Side-chain changes in a nanobody modelled against CutA

The site on CutA, a divalent-cation tolerance protein from the FCB group of bacteria, sets acidic side chains beside aromatic rings and exposed backbone. A binder must cover the nonpolar surface without leaving charged or polar groups stranded. Nothing here is assayed: all structures and effects on binding are computed predictions.

Target sequence: MSETGVHLVYSTTASEEEAAGIARVVVEERLAACANIIPTIRSIYRWQNKVEDDHEALLFLKTQSDCVPALISRIQTLHTYELPDIIALPLERGYQPYLDWVIDNTGSP

Starting nanobody: EVQLVESGGGLVQTGDSLRLSCAASGSILSDYGTAWFRQAPGKQRELVARVLSSGGINYADFAKVRFTISRDTAKQTVYLQMSSLRPEDTAVYYCAVLDGKVAYWGQGTQVTVSS

Predicted starting complex, target first:
């Protein structure tokens, strides 16, 4: 299946406020077309030989594939984690008018 | 208790170099990540450089060429060497200690770059 030219980018943050701060910057800069935030998620993960169990916020971003490297770099600079999870997933299919809107609202005008 | 004290900020001219220092309490630099962040008026705080607890170093794109983070574990001090300073580098610079998701912050030191 052909790549749509659109990616979903995933990151978690220490708080909803941090996720919103990142989202505003990257949407304003046209690095992402939109952001969705889940204010509270439960995270279970290994860190330095311990299993941690705490709460975070979840940030989803939609962008065109060409913007992904710049978006990852920008999120990295706005993020306060020692090792931020910034993961890009290519979208195989979608509702084409929505995908077109994502492309139109990212990158150079 | 984590205590971080930044120093070395000041008023400089475009093109100048400046070295920021951050004194850390105890021996925490051996065990934790460290970073420099900056915040200009009306802007979001942004990373300048980070050193992972594993020793890896990450720079923001704007800093990759002009800035160097280093640390001296014997002195428990983190440094940020800044060169070719520009007016857009004007900000309060914060030292941070990073323990995974938790960050501890210094009070910041002002850097002002005039044209």
């Amino acid at each position: 299946m052909s790549e749509t030219g659109v990616h979903l980018v995933y990151s978690t943050t220490a708080s909803e406020e941090e996720a919103a701060g990142i989202a505003r910057v990257v949407v304003e800069e046209r690095l992402a077309a939109c952001a969705n935030i889940i204010p509270t998620i439960r995270s279970i993960y290994r860190w330095q030989n311990k299993v941690e169990d705490d709460h975070e916020a979840l940030l989803f971003l939609k962008t065109q594939s060409d913007c992904v490297p710049a978006l990852i770099s920008r999120i990295q600079t706005l993020h306060t984690y020692e090792l931020p999870d910034i993961i890009a997933l290519p979208l195989e299919r979608g509702y084409q008018p929505y995908l077109d809107w994502v492309i139109d609202n990212t990158g150079s005008p | 208790e984590v205590q971080l004290v930044e120093s070395g900020g000041g008023l400089v001219q475009t093109g100048d170099s400046l070295r920021l220092s951050c004194a850390a309490s105890g021996s925490i630099l051996s065990d934790y990540g460290t970073a420099w962040f900056r915040q200009a008026p009306g802007k979001q705080r942004e990373l300048v450089a980070r050193v992972l607890s594993s020793g890896g170093i990450n720079y923001a794109d704007f800093a990759k060429v002009r800035f160097t983070i280093s640390r001296d574990t014997a002195k428990q001090t983190v440094y940020l060497q800044m060169s070719s300073l520009r007016p857009e580098d004007t900000a309060v610079y914060y030292c941070a200690v990073l323990d995974g998701k938790v960050a501890y912050w210094g009070q910041g030191t002002q850097v002002t770059v005039s044209s």

Numbering is sequential along each chain, not by an antibody scheme. Changed residues always belong to the nanobody, and the residues they contact to CutA. Each mutant is compared with the template, the best design so far, which carries on unless stated otherwise.

(1) Alanine goes in place of Gly33 (CDR1), which grazes CutA Glu82, and arginine in place of Ala103 (CDR3), which has no stable contact. Following these changes, CutA is predicted to be bound better than by the starting design. Ala33 packs against Glu82, while Arg103 finds no steady partner. The added methyl may fill a gap, though neither change is tested alone. This mutant becomes the template.

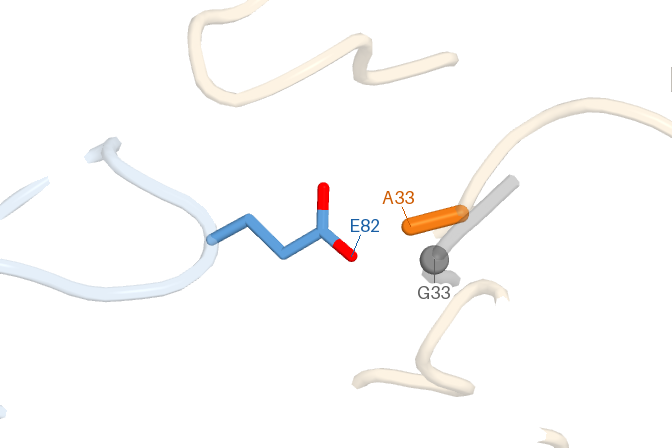
Alanine for Gly33 beside Glu82, with the old side chain gray, the new one orange and target residues blue. The close-ups each come from a single predicted structure, whose polar contacts are dashed; a bond that most other predictions lack is treated as absent in the text.

(2) CDR2 takes aspartate in place of Arg50, which hydrogen-bonds to the backbone of CutA Tyr81, and glutamate in place of Leu52, which brushes Glu82. With these in place, predicted binding is far weaker than for the template. No reliable complex emerges, plausibly because the new carboxylates repel Glu82.

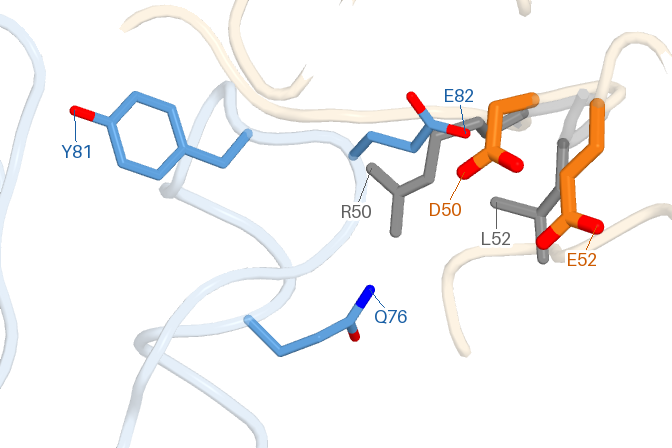
Aspartate for Arg50 and glutamate for Leu52, overlaid on the template's pose, with target Gln76, Tyr81 and Glu82.

(3) In CDR3, aspartate replaces Gly100, whose backbone hydrogen-bonds to CutA Glu82, and glycine replaces Lys101, which forms salt bridges with Asp54 and Glu56 and lies against Tyr81. The mutant is predicted to reduce binding sharply. Its placement is uncertain; removing a cation and adding an anion probably suits this acidic patch poorly.

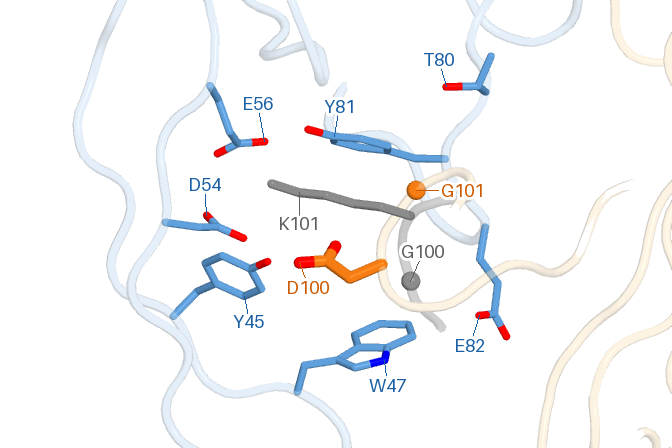
Aspartate for Gly100 and glycine for Lys101, overlaid on the template's pose, with target Asp54, Glu56, Tyr81 and Glu82.

(4) Methionine stands in place of Leu52, at the edge of CutA Glu82, and asparagine in place of Gly100, bonded to that same glutamate. The changes are about neutral for predicted affinity. Met52 packs against Glu82. Asn100 keeps the backbone-to-backbone bond, rests against Trp47 and Tyr81, and hydrogen-bonds to the main chain of Glu82 and Leu83. Position 100 can thus hold a side chain, although the extra contacts bring no net gain.

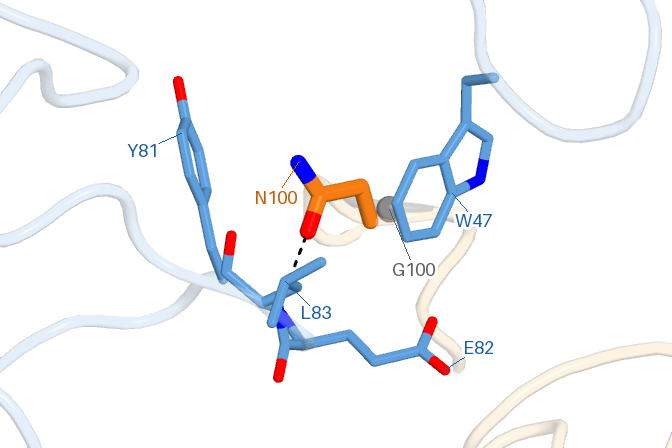
Asparagine for Gly100, with target Trp47, Tyr81, Glu82 and Leu83.

(5) Methionine again replaces Leu52, near CutA Glu82, now with arginine in place of Leu98 (CDR3), which packs against that glutamate. Against the template, the mutant is expected to bind far more weakly. It has no dependable binding mode. Since Met52 is tolerated in mutant 4, Arg98 is the likelier cause, perhaps too long to fit despite its complementary charge.

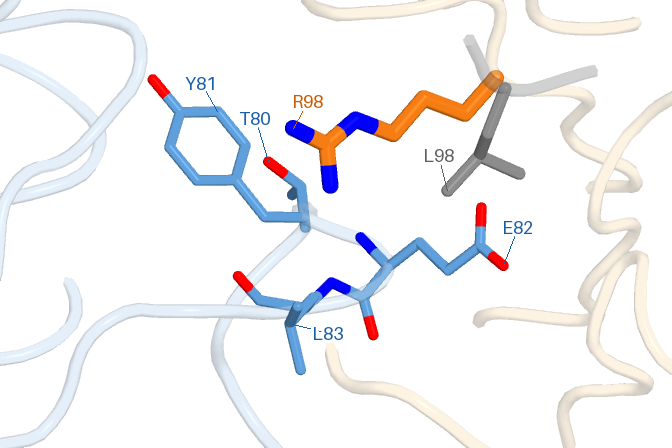
Arginine for Leu98, with target Thr80, Tyr81, Glu82 and Leu83.

(6) Tyrosine replaces Leu52 and valine replaces Gly100, which meet CutA Glu82 by a light touch and by backbone bonds, respectively. Modelled binding comes out much weaker than for the template. The complex is unresolved. The ring may crowd Glu82, or the branched valine may strain the loop.

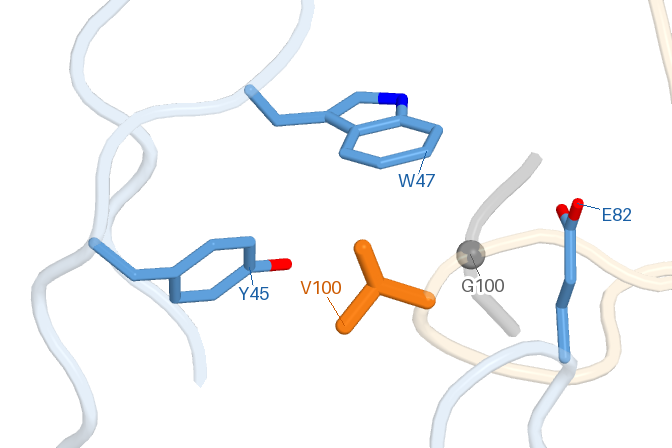
Valine for Gly100, with target Tyr45, Trp47 and Glu82.

(7) Arginine goes in place of Ser53 (CDR2), which hydrogen-bonds to CutA Glu82, and glycine in place of Leu98, which packs against it. Following these changes, CutA is predicted to be bound about as well as by the template. Arg53 only skims Gln48, and Gly98 only skims Glu82. Nanobody Ala33 and Leu47 lose their packing on Glu82 and Thr77, while nanobody Arg50 gains a bond to the Thr80 backbone. Neither replaced side chain seems indispensable.

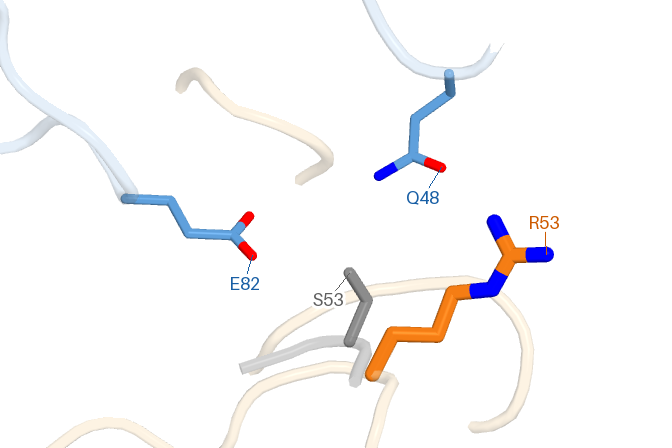
Arginine for Ser53, with target Gln48 and Glu82.

(8) Isoleucine replaces Arg50, bonded to the CutA Tyr81 backbone, and glutamate replaces Asp99 (CDR3), which hydrogen-bonds to Trp47. With these in place, computed binding is much weaker than for the template. No trustworthy arrangement results. Isoleucine cannot supply arginine's hydrogen bond, and the longer acid may approach Glu82 too closely.

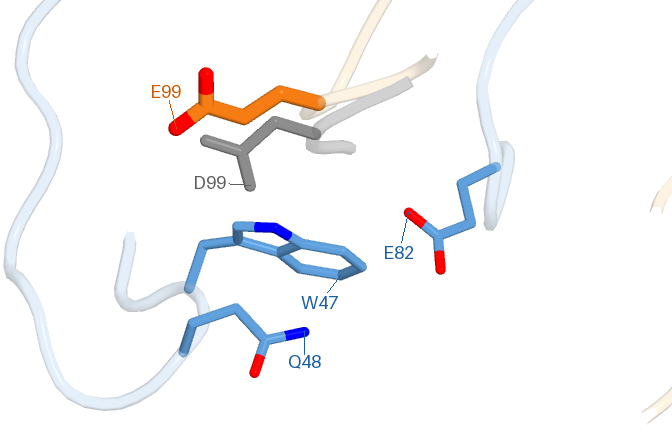
Glutamate for Asp99, overlaid on the template's pose, with target Trp47, Gln48 and Glu82.

(9) Leucine stands in place of Asp99, the partner of CutA Trp47, and arginine in place of Lys101, the partner of Asp54 and Glu56. The mutant is predicted to reduce binding greatly. Leu99 merely grazes Trp47, Gln48 and Glu82. Arg101 lies against Asp54 and Tyr81 and bonds to the His55 backbone, but forms no salt bridge. Keeping the charge apparently does not preserve the pairing, and the lost Trp47 bond may also matter.

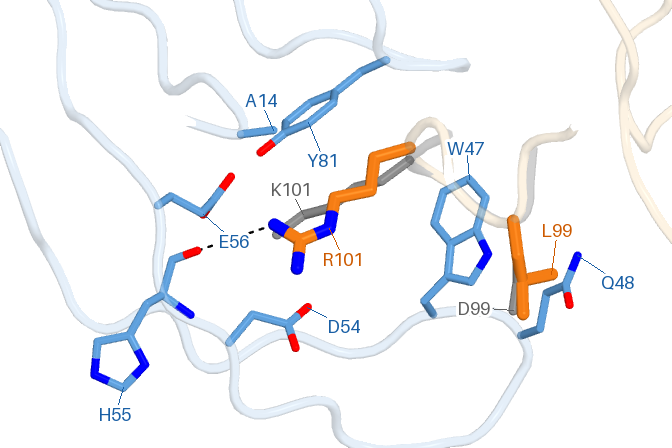
Leucine for Asp99 and arginine for Lys101, with target Trp47, Asp54, His55, Glu56 and Tyr81.

(10) Isoleucine replaces Ala33 and proline replaces Leu98, both of which pack against CutA Glu82. The changes strongly reduce predicted affinity. The mutant cannot be placed with confidence; isoleucine may overfill the space, or proline may distort CDR3.

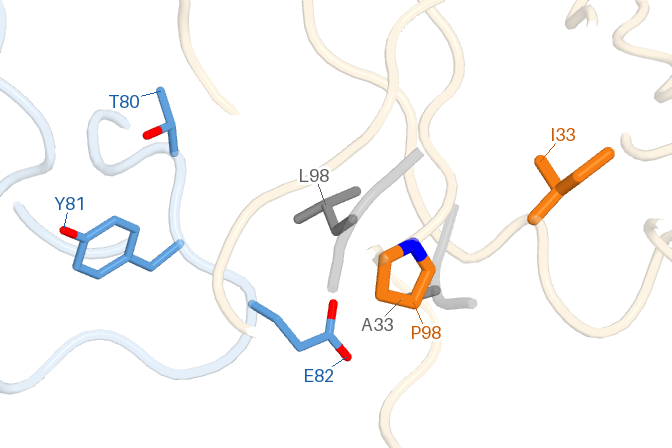
Isoleucine for Ala33 and proline for Leu98, with target Thr80, Tyr81 and Glu82.

(11) Valine goes in place of Ala33, which rests on CutA Glu82, and serine in place of Gly100, which bonds to it. Against the template, the mutant is expected to bind far more weakly. No reliable geometry is found. Because the larger asparagine fits at position 100, serine's size is an unlikely explanation, and branching at position 33 may contribute.

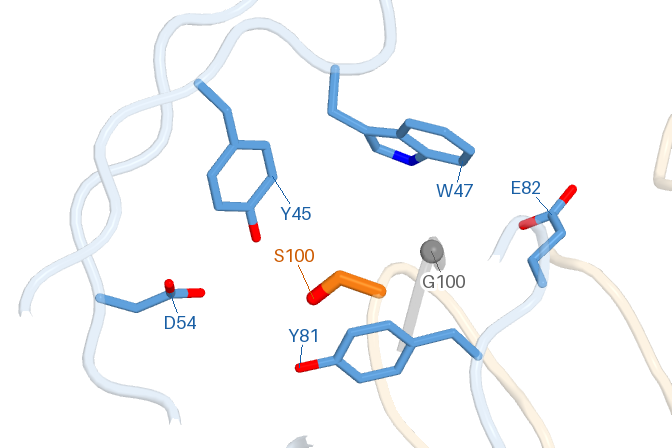
Serine for Gly100, overlaid on the template's pose, with target Trp47, Tyr81 and Glu82.

(12) Lysine replaces Leu98, which lies against CutA Glu82, and tryptophan replaces Lys101, which pairs with Asp54 and Glu56. Modelled binding comes out far weaker than for the template. The interface is ill defined. Tryptophan cannot form salt bridges, and a cation at position 98 evidently does not compensate.

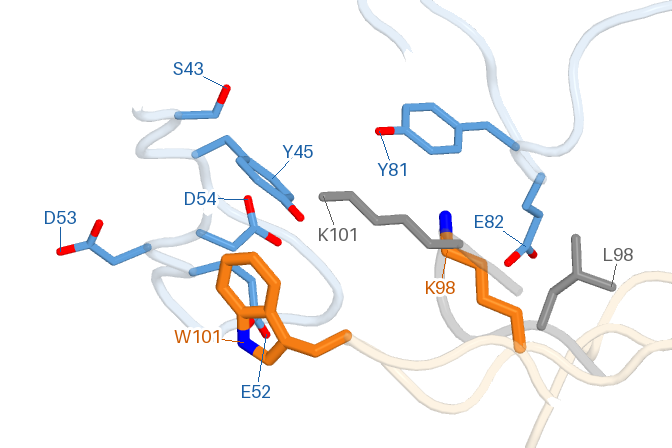
Lysine for Leu98 and tryptophan for Lys101, overlaid on the template's pose, with target Tyr45, Asp54, Tyr81 and Glu82.

(13) Methionine stands in place of Gly100, bonded to CutA Glu82, and phenylalanine in place of Lys101, which meets Asp54, Glu56 and Tyr81. Following these changes, CutA is predicted to be bound much worse than by the template. No convincing complex forms, suggesting that nonpolar bulk cannot replace charge pairing here.

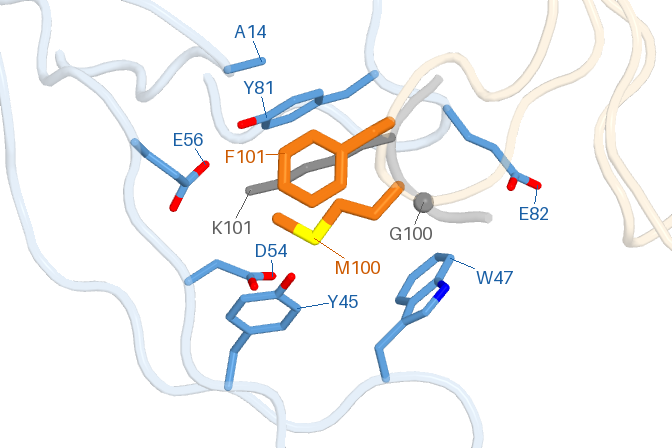
Methionine for Gly100 and phenylalanine for Lys101, with target Trp47, Asp54, Glu56, Tyr81 and Glu82.

(14) Tryptophan replaces Gly100 and tyrosine replaces Lys101, the respective partners of CutA Glu82 and of Asp54 and Glu56. With these in place, computed binding is far weaker than for the template. The orientation is uncertain. The rings probably crowd the loop, and tyrosine's hydroxyl offers no positive charge.

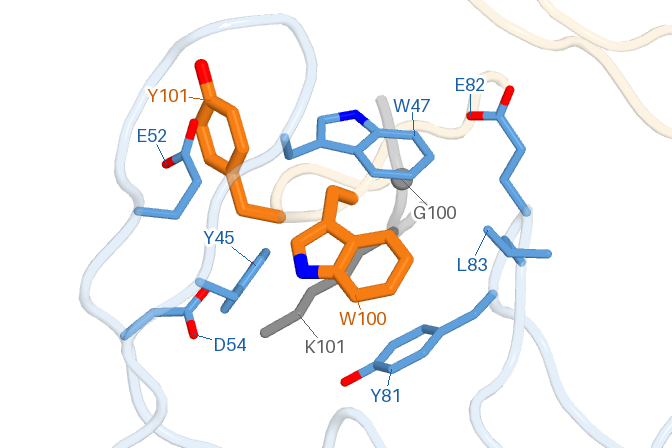
Tryptophan for Gly100 and tyrosine for Lys101, overlaid on the template's pose, with target Tyr45, Trp47, Asp54 and Glu82.

(15) Tryptophan goes in place of Ala33 and lysine in place of Leu98, both in contact with CutA Glu82. The mutant is predicted to reduce binding severely. It settles into no dependable position, perhaps because the space around Glu82 is too tight for the indole or the long lysine.

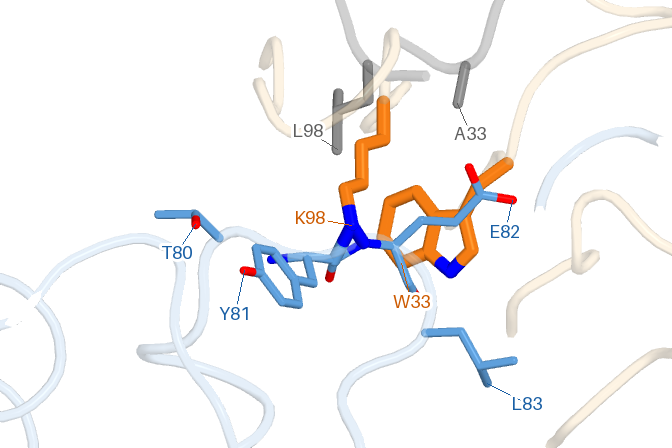
Tryptophan for Ala33 and lysine for Leu98, with target Thr80, Tyr81, Glu82 and Leu83.

(16) Glycine returns in place of Ala33, which packs against CutA Glu82, and threonine replaces Val102 (CDR3), which brushes Thr80. The changes greatly reduce predicted affinity. Thr102 hydrogen-bonds to the Thr80 backbone, but Gly33 has no lasting contact. This fits a useful methyl at position 33, though threonine may carry its own cost.

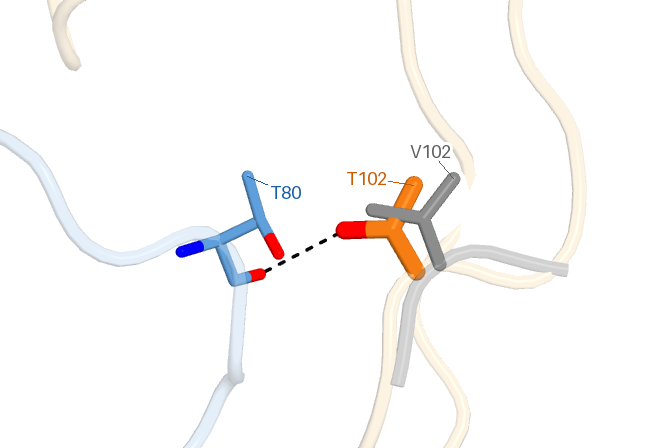
Threonine for Val102, with target Thr80.

(17) Valine stands in place of Ile28 (CDR1) and leucine in place of Asn58 (CDR2); neither original residue steadily touches CutA. Against the template, the mutant is expected to bind more tightly. Leu58 packs against Gln76, while Val28 makes no stable contact. Nanobody Arg50 loses its bond to the Tyr81 backbone, and Ser53 its side-chain bond to Glu82. The new packing may outweigh these losses, but its effect is not isolated. This mutant becomes the template.

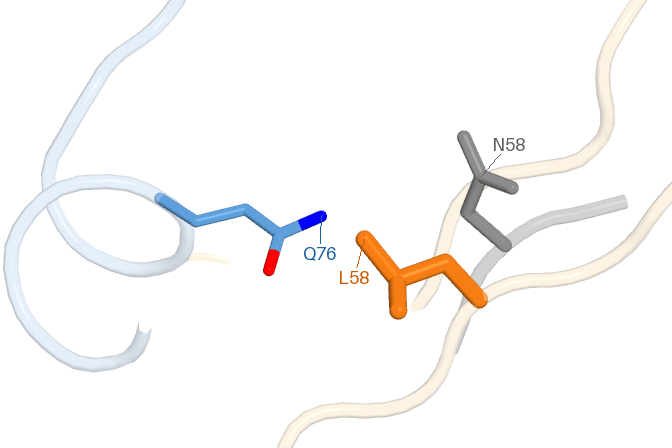
Leucine for Asn58, with target Gln76.

(18) Valine replaces Ala33, which rests on CutA Glu82, and lysine replaces Arg103, which in this template forms a salt bridge with Glu18, hydrogen-bonds to Thr80 and packs against Thr80 and Tyr81. Modelled binding comes out far weaker than for the template. Val33 still meets Glu82, but Lys103 has no steady partner. Nanobody Leu58 leaves Gln76, and nanobody Lys101 leaves Tyr45 while gaining a salt bridge with Asp54. Lysine may lack the reach and flat bonding group of arginine, though valine could share the blame.

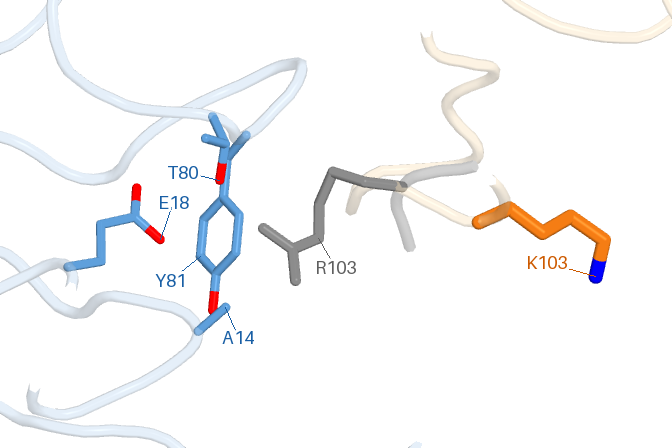
Lysine for Arg103, with target Glu18, Thr80 and Tyr81.

The best design is mutant 17, carrying Val28, Ala33, Leu58 and Arg103. It is predicted to bind far better than the starting nanobody, and its interface is modelled with moderate confidence.

Final nanobody: EVQLVESGGGLVQTGDSLRLSCAASGSVLSDYATAWFRQAPGKQRELVARVLSSGGILYADFAKVRFTISRDTAKQTVYLQMSSLRPEDTAVYYCAVLDGKVRYWGQGTQVTVSS

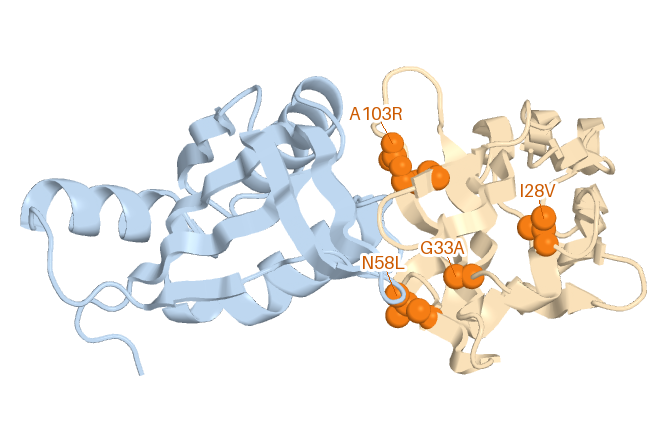
The final complex, with CutA pale blue, the nanobody pale orange and side chains that differ from the start as orange spheres.

The predictions favor a binder that fits closely around the CutA loop from Thr80 to Glu82 and brings cations to the acids on either side. In CDR3, this means lysine at 101 for CutA Glu56, Tyr45 and Tyr81, arginine at 103 for Glu18 and Thr80, and aspartate at 99 for Trp47, despite its nearness to Glu82. Position 100 needs to keep its backbone bond to Glu82, as glycine and asparagine do. Alanine at 33 and leucine at 98 pack against Glu82, and leucine at 58 against Gln76. The unchanged framework adds Phe37 and Trp105 on CutA Thr80, Gln44 on Gly21, Val25 and Leu78, Glu46 paired with Arg74, and Leu47 on Thr77.

The predictions disfavor new acids near CutA Glu82, side chains larger than alanine at 33, cations or proline at 98, and every replacement tried for Lys101. Because all changes come in pairs, these preferences are inferred rather than established for single positions.